Mutating a nanobody against BrxF

The target was the BREX-3 system P-loop-containing protein BrxF from Bacillota, or possibly one domain of it.

Target sequence: MGTVIKRRDFTAVVRQARQGVFVLAQKLTVPIDAPAVNVGMLLGEAALTAKSRNAPIDIAHTLDTILGQESHDIILENTDILFSPEYGLDVIKMLLQIGRNQRFYLMWPGEITGDKLTYSEPDRFDYKEYNIKDYVDTYVVLR

Starting nanobody, numbered sequentially along the chain: QVQLVESGGGLVQPGRSLRLSCAASGYTGRLAYAAWYRQAPGKQRELVASIFDDGMAYYADSVKGRFTISRDNGKNTVYLQMNSLKPEDTAVYYCNVNGLNYWGQGTQVTVSS

The two are predicted to dock like this:
């Protein structure tokens, strides 16, 4: 299922993966030559656009529309908005569904401990945990 | 390599019009989302207008009714028609496409009597 990989193995694993979500610590440097999408900026603007039509924002549809136009490899930055409790998203599941033939490099906004990913703090309303073993085609990249 | 080239700015008197253009060269994807931002000296870059490929558009309150965003999907080009220009519209205008973290040099719009 989901796998923890070392930074030194990153390139080899990526070359063999036809699709996937690669979860990266914010400051981890790996060799990625791909366009970067500022997710927070995009979705903030999409929300304003939806408001002007008096309609709710559909996060998954908006990202599917935009990211489906991009290259096979895409860096996702500024992703905190995806974890807002009001959207009720399983972020990793959503990204796997959108990127059936793409590799997403997700700059993780929280903590990474082995195969466990956390967002926010346990006593906060927006706290979230992910166990990558619950997901196919998901890779956590450690030092 | 994607490059965004903004053009059409200039010095105009209040009440006049300008039409800005943005060309996304080297970009092979479709323009599903496009936006115009502006930045006045000493201020943060602010969203002016945006548009999705279904024609759904947003306008900041300060420009609503005066500015119109549009796009030409066949040419990967985004436009901003700016009517009834005011001194407060003076800024460098930047476009963005698909939320990509690429920014051009922008085009200067100066509205002064």
């Amino acid at each position: 299922m989901g796998t923890v990989i070392k930074r030194r193995d990153f390139t080899a694993v990526v070359r063999q993966a036809r699709q996937g979500v690669f979860v990266l610590a914010q400051k981890l440097t790996v060799p990625i030559d791909a366009p970067a999408v500022n997710v927070g900026m995009l979705l903030g603007e999409a929300a304003l656009t939806a408001k002007s039509r008096n309609a709710p924002i559909d996060i998954a549809h908006t990202l599917d529309t935009i990211l489906g136009q991009e290259s096979h490899d895409i860096i996702l930055e500024n992703t905190d908005i995806l974890f807002s409790p009001e959207y009720g998203l399983d972020v990793i599941k959503m990204l796997l569904q959108i990127g059936r033939n793409q590799r997403f490099y997700l700059m993780w906004p929280g903590e990474i401990t082995g195969d466990k990913l956390t967002y926010s703090e346990p006593d906060r309303f927006d706290y979230k945990e992910y166990n990558i073993k619950d997901y196919v085609d998901t890779y956590v990249v450690l030092r | 390599q994607v490059q965004l080239v903004e053009s059409g700015g200039g010095l105009v008197q209040p009440g006049r019009s300008l039409r800005l253009s943005c060309a996304a060269s080297g970009y092979t994807g479709r323009l599903a989302y496009a936006a115009w931002y502006r930045q006045a000296p000493g201020k943060q870059r602010e969203l002016v207008a945006s548009i999705f490929d279904d024609g759904m558009a947003y306008y900041a309150d300060s420009v609503k009714g005066r500015f119109t965003i549009s796009r030409d999907n066949g040419k990967n080009t985004v436009y901003l028609q700016m009517n009834s220009l005011k001194p407060e519209d003076t800024a460098v205008y930047y476009c963005n496409v698909n939320g990509l973290n690429y920014w051009g040099q922008g085009t200067q719009v100066t509205v002064s009597s």

All structures and mutation effects described here were inferred from a structure prediction model, not measured.

The first trial put aspartate in place of Asn98 in the nanobody's CDR3, and predicted binding suffered. The mutation added a negative charge with little change in size, but neither version could be placed reliably on the target, so no contact explained the loss.

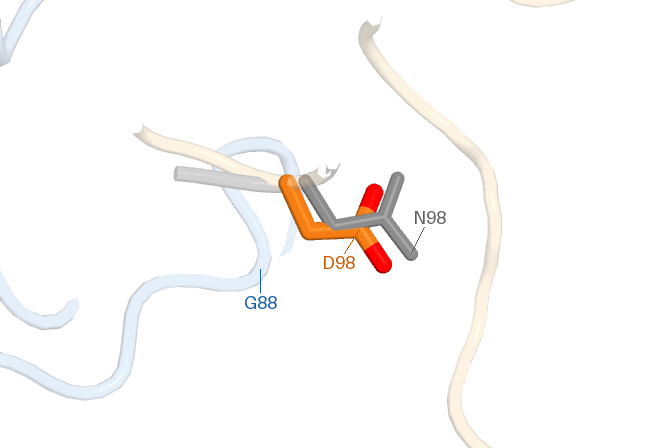
Aspartate in place of Asn98 near target Gly88, with the old binder laid onto the new pose, the old side chain gray, the new one orange and the target blue. The close-ups each come from a single predicted structure, whose polar contacts are dashed; a bond that most other predictions lack is treated as absent in the text.

The second trial put arginine in place of Phe52 in CDR2, with tyrosine in place of Asn96 and histidine in place of Asn101 in CDR3. For predicted binding, this set was harmful. The binding mode remained uncertain, leaving the cause unknown.

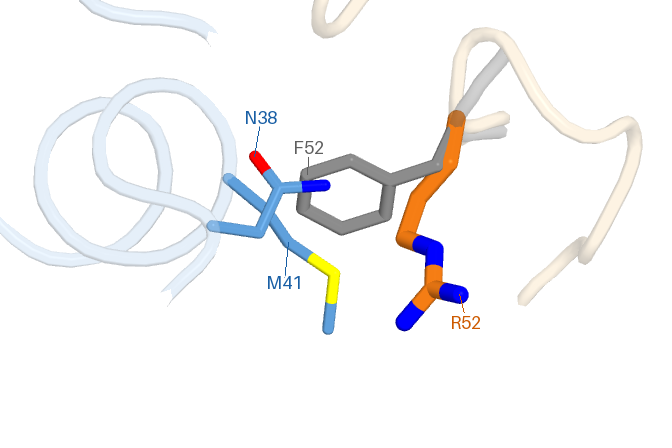
Arginine in place of Phe52 near target Asn38 and Met41, with the old binder laid onto the new pose.

The third variant had serine in place of Gly29 and lysine in place of Ala35 in CDR1, plus isoleucine in place of Asn101. Its modelled interaction with the target suffered, again with no dependable structure to show why.

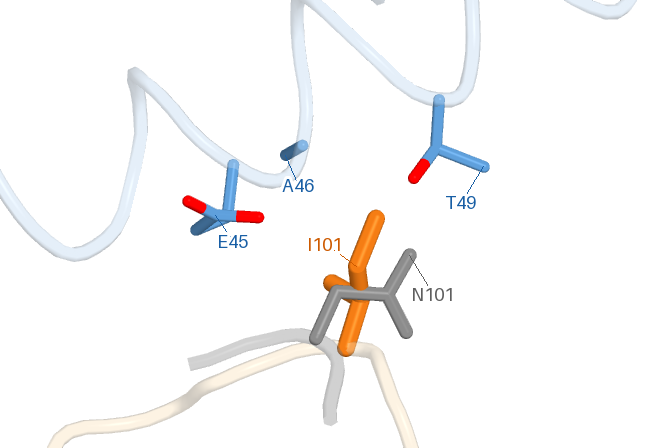
Isoleucine in place of Asn101 near target Glu45, Ala46 and Thr49, with the old binder superimposed on the new pose.

With glutamate in place of Asp53 in CDR2, predicted binding in the fourth trial was essentially unaffected. The longer side chain kept the negative charge, and the nanobody still found no definite site. The starting sequence remained the current lead.

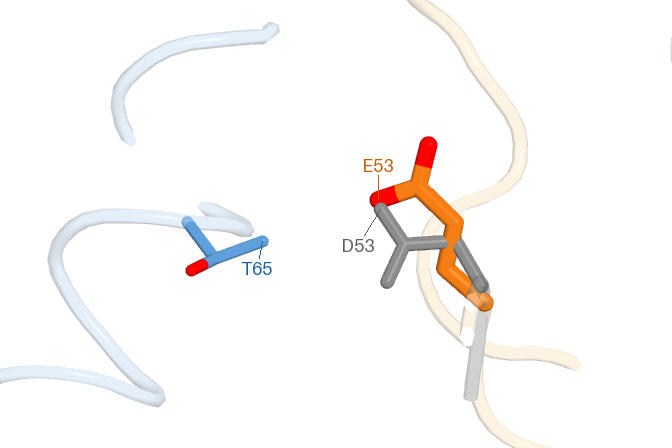
Glutamate in place of Asp53, with target Thr65.

The fifth trial combined threonine in place of Asp53 with aspartate in place of both Asn96 and Gly99. For binding to the target, this was predicted to be harmful. CDR3 became more acidic, but its position was too uncertain to blame the charge.

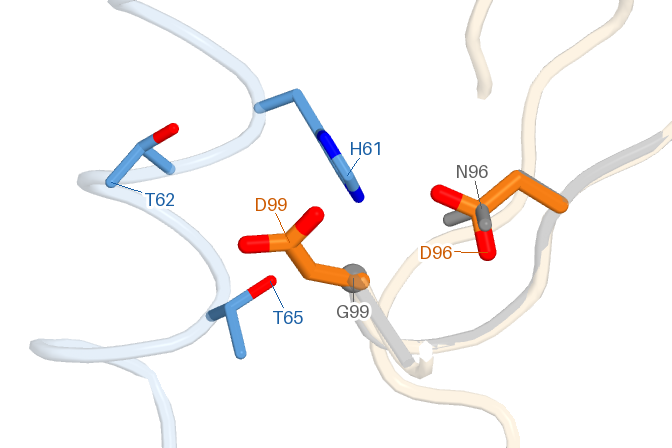
Aspartate in place of Gly99 and Asn96 near target His61, Thr62 and Thr65, with the old binder laid onto the new pose.

The sixth trial put proline in place of Tyr27 in CDR1, and the computed interaction suffered. Proline removed an aromatic ring and restricted the backbone, though no reliable contacts showed whether either mattered.

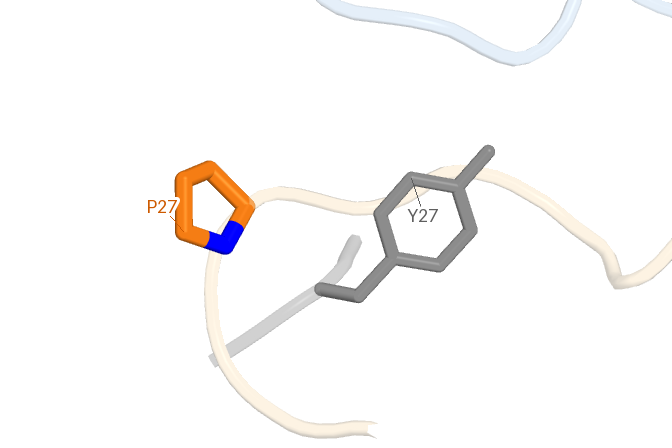
Proline in place of Tyr27, with the old binder superimposed on the new pose and no target residue close enough to draw.

The seventh trial touched all three loops, with arginine in place of Tyr33, isoleucine in place of Ser50 and proline in place of Gly99. Predicted binding suffered. There was no trustworthy interface to interpret, and the current lead stayed unchanged.

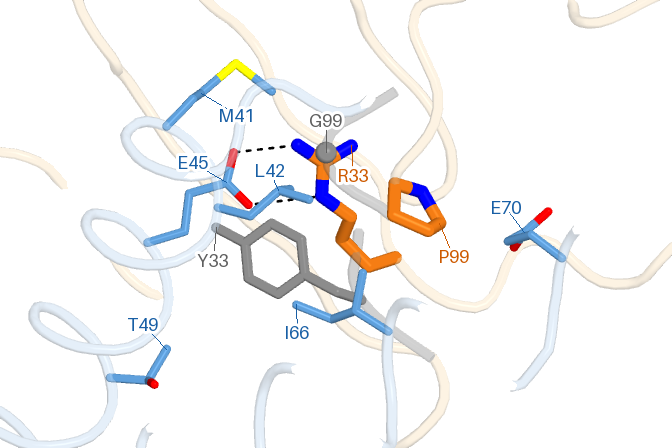
Proline in place of Gly99 and arginine in place of Tyr33, with target Met41, Leu42, Glu45, Thr49, Ile66 and Glu70.

The eighth trial put arginine in place of Gly29, threonine in place of Ala57 and serine in place of Asn101. For predicted binding, the combination was highly beneficial, and all three mutations entered the current lead. The nanobody now took up a well-defined position. In CDR1, Arg29 lay against target Gln69, formed a hydrogen bond with it between backbones, and made another to the backbone of target Gly68. In CDR2, Thr57 only grazed target Thr49, Ser52 and Arg53.

In CDR3, Ser101 paired backbone to backbone with Ala36 on a target strand and hydrogen bonded to target Glu77. A small hydroxyl side chain plausibly suited a spot where two backbones came close beside a carboxylate, but no single mutation could be given the credit.

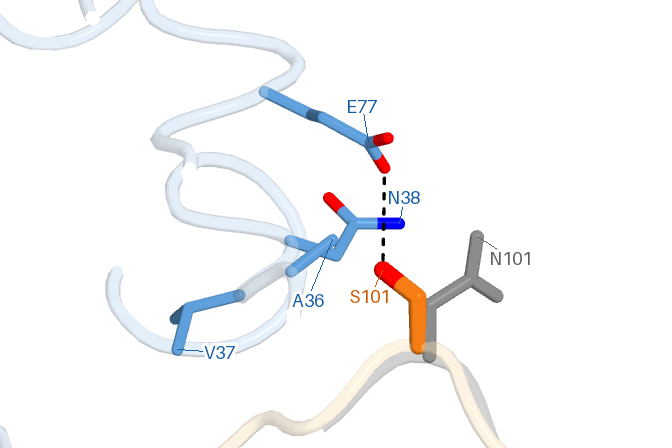
Serine in place of Asn101, with target Ala36, Val37, Asn38 and Glu77.

The ninth variant carried glutamate in place of Asp53, valine in place of Thr57 and lysine in place of Ser101. Its predicted interaction with the target suffered greatly. In the current lead, Asp53 rested on target Thr65 and Ser101 held target Ala36 and Glu77, whereas the variant had no settled position. Lysine may have been too long to fit beside the strand, despite a charge complementary to Glu77, although the other mutations could have contributed.

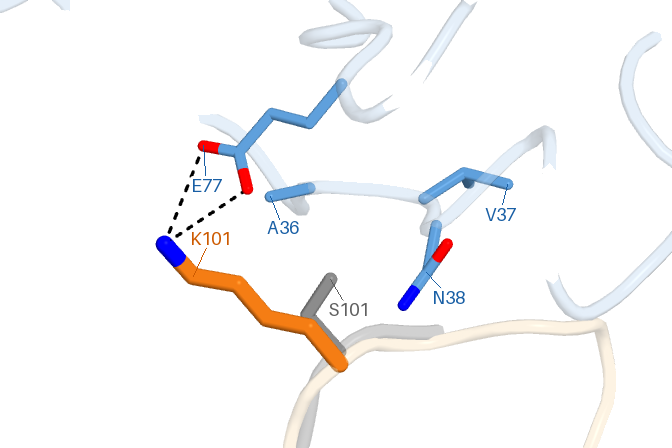
Lysine in place of Ser101, with target Ala36, Val37, Asn38 and Glu77.

The tenth trial put serine in place of Arg29, tyrosine in place of Phe52 and aspartate in place of Tyr102. Predicted binding fell sharply, and the nanobody again lost its defined placement. Arg29 had engaged target Gly68 and Gln69, Phe52 had covered target Glu45, Ala46, Thr49 and Ile66, and Tyr102 in CDR3 had leaned on target Pro35. With three contact points altered together, the loss could not be traced to one.

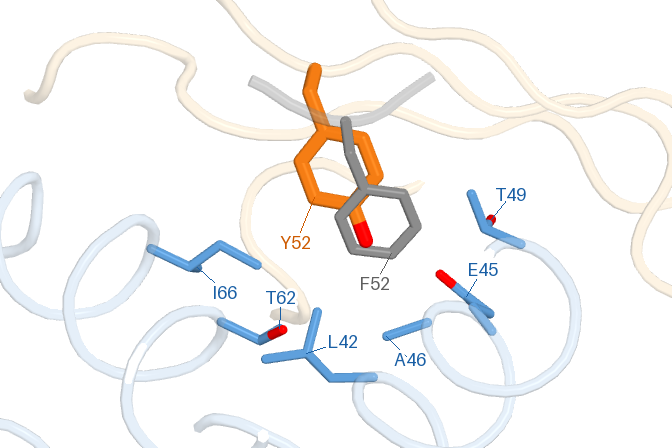
Tyrosine in place of Phe52, with target Leu42, Glu45, Ala46, Thr49, Thr62 and Ile66.

The eleventh trial tested valine in place of Phe52 alone. For binding to the target, it was predicted to be beneficial, and it joined the current lead. Where phenylalanine had reached across the target's helices, valine touched only Thr49. CDR1 adjusted too: Tyr27 left target Pro35 and Ser71 and hydrogen bonded to target Glu70, Thr28 lost its bond to that glutamate, and Arg29 gained one to the backbone of target Gln69.

Broader contact at one position was therefore not necessarily better. The ring may have been too bulky for this surface, with a compact nonpolar side chain letting the other loops settle more favorably.

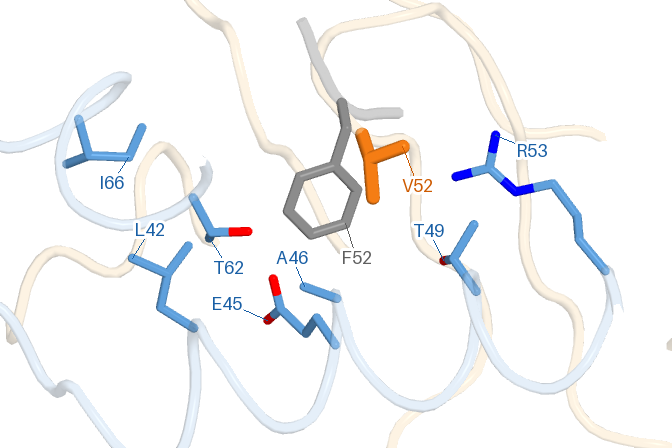
Valine in place of Phe52, with target Leu42, Glu45, Ala46, Thr49, Arg53, Thr62 and Ile66.

The twelfth trial put valine in place of Ala35 in CDR1, and the modelled interaction suffered. Both side chains touched target Glu45, so the contact changes lay elsewhere. Tyr33 and Met56 gained contacts with target Ala46 and Thr49, respectively. However, framework Tyr37 came away from target Met41, Ser50 came away from target Glu45, and Arg29 lost its recently gained bond to target Gln69. Valine's extra methyl groups may have nudged the nanobody out of its better fit.

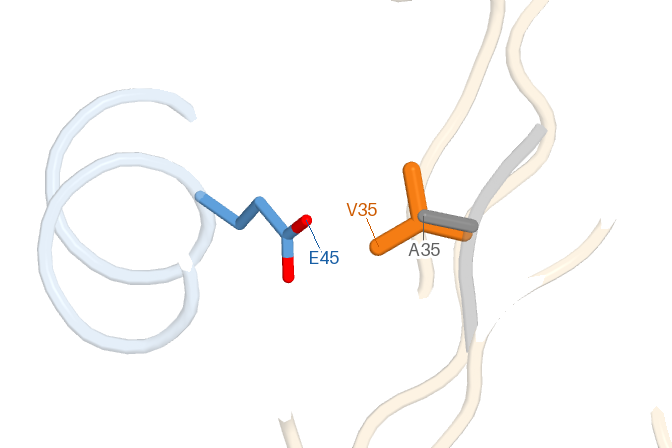
Valine in place of Ala35, with target Glu45.

The thirteenth trial put serine in place of Val52, leucine in place of Tyr58 and glycine in place of Ser101. Predicted binding suffered badly, and no reliable placement remained. In CDR2, Val52 had met target Thr49 and Tyr58 had rested on target Leu48, while Ser101 had bonded to target Ala36, Asn38 and Glu77. Shrinking all three probably removed both nonpolar packing and a useful hydroxyl, though their separate effects were unknown.

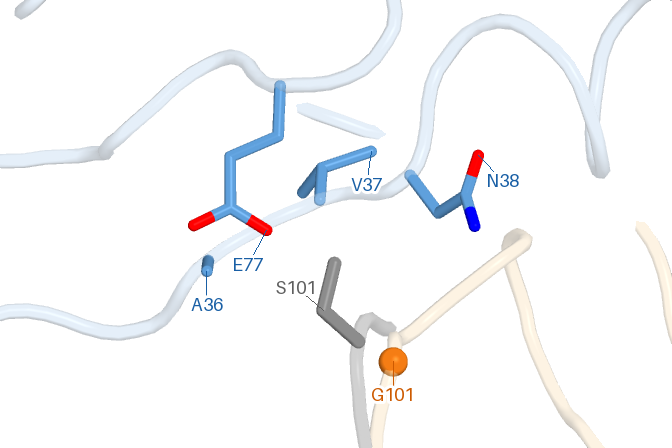
Glycine in place of Ser101, with target Ala36, Val37, Asn38 and Glu77.

The fourteenth trial combined phenylalanine in place of Tyr33, glycine in place of Ala35 and methionine in place of Asp53. For predicted binding, the set was harmful. The CDR1 ring stayed on target Leu42 and Ile66 and reached Glu45, but lost its hydrogen bond to Thr62 and its packing on Thr62 and Thr65. Nanobody residues 35 and 50 both lost touch with target Glu45. Met53 still met target Thr65 but lacked aspartate's hydrogen bond to target His61. Any of these losses might have mattered.

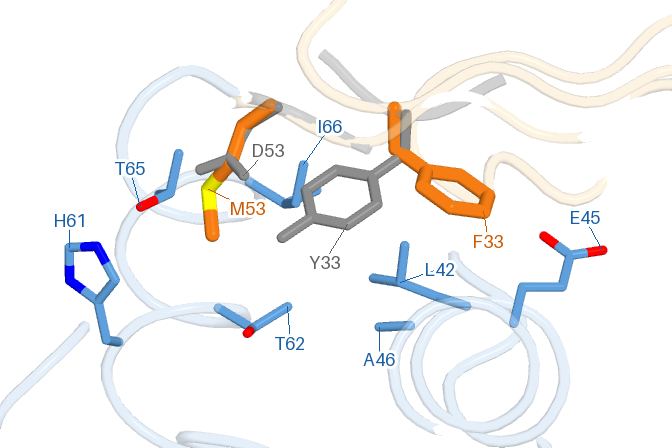
Phenylalanine in place of Tyr33 and methionine in place of Asp53, with target Leu42, Glu45, Ala46, His61, Thr62, Thr65 and Ile66.

The fifteenth variant altered CDR3, with phenylalanine in place of Asn96, histidine in place of Leu100 and asparagine in place of Ser101. Its computed interaction with the target suffered. Phe96 extended the contact with target Met41 to Asn38 and Glu45, and His100 pressed on target Glu70, which leucine had only brushed. Asn101 kept the bonds to target Ala36 and Glu77 but not the one to the backbone of Asn38. Farther away, Tyr27 and Arg29 loosened their hold on target Glu70, and Asp53 lost its packing on target Thr65. A bulkier CDR3 may have gained contact at the other loops' expense.

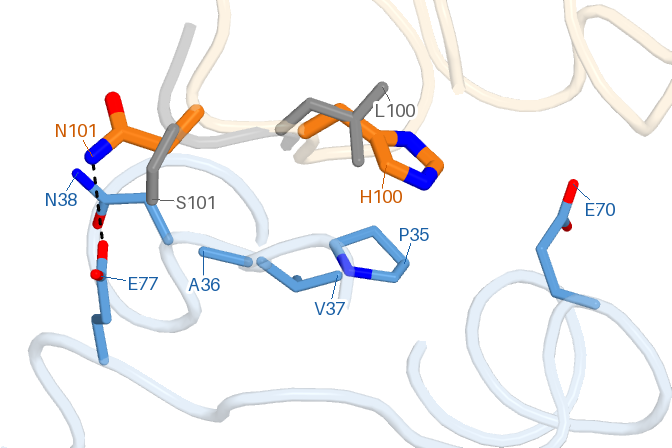
Asparagine in place of Ser101 and histidine in place of Leu100, with target Pro35, Ala36, Val37, Asn38, Glu70 and Glu77.

The sixteenth trial put phenylalanine in place of Tyr33, valine in place of Ser50 and serine in place of Met56. Predicted binding improved, and this variant became the current lead. Phe33 gave up the hydrogen bond to target Thr62 and the contact with Thr65, but sat on a largely nonpolar patch of target Leu42, Ala46, Thr62 and Ile66. Val50 lay against target Glu45 as serine had, while Ala35 and Leu47 drew away from it.

In CDR2, Ser56 added a hydrogen bond to target Arg53, which methionine had merely rested against, and the backbone of Thr57 bonded to target Ser52. These polar links may have helped, but no mutation was isolated. Phe33 had now appeared in both a worse and a better variant, so its own contribution stayed unclear.

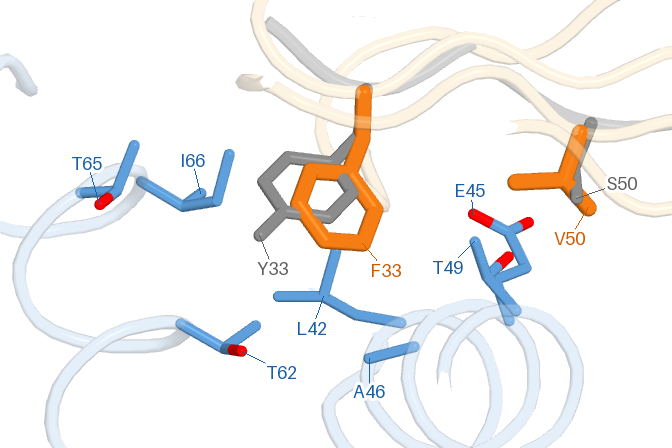
Phenylalanine in place of Tyr33 and valine in place of Ser50, with target Leu42, Glu45, Ala46, Thr49, Thr62, Thr65 and Ile66.

That variant was the best overall and was predicted to bind far better than the starting nanobody. It carried Arg29, Thr57 and Ser101 from the eighth trial, Val52 from the eleventh, and Phe33, Val50 and Ser56 from the sixteenth.

Final sequence: QVQLVESGGGLVQPGRSLRLSCAASGYTRRLAFAAWYRQAPGKQRELVAVIVDDGSTYYADSVKGRFTISRDNGKNTVYLQMNSLKPEDTAVYYCNVNGLSYWGQGTQVTVSS

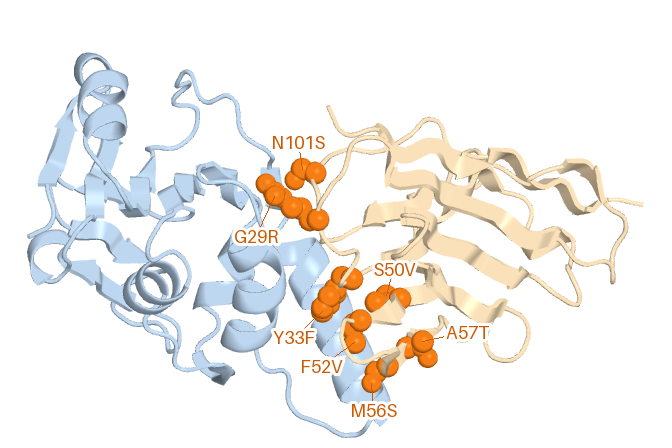
The whole final complex, with the target pale blue, the binder pale orange and the side chains that differ from the start as orange spheres.

The predictions favored a binder that covered the target's helices with nonpolar and aromatic side chains and surrounded them with polar links. At the center, that meant an aromatic ring at position 33 over target Leu42 and Ile66, and compact valines at 50 and 52 against target Glu45 and Thr49. Tyr58 covered target Leu48, while Tyr37, Asn96 and Trp103 gathered around target Met41.

At the edges, they favored complementary charges and hydrogen bonds: Arg29 and Tyr27 for target Glu70, Asp54 and Ser56 for target Arg53, and a small serine at 101 for target Ala36, Asn38 and Glu77. The clearest things to avoid were extra bulk at position 35 and a large ring at 52. Replacing Ser101 or enlarging CDR3 side chains also went with weaker predicted binding, although those mutations were only tested in combination.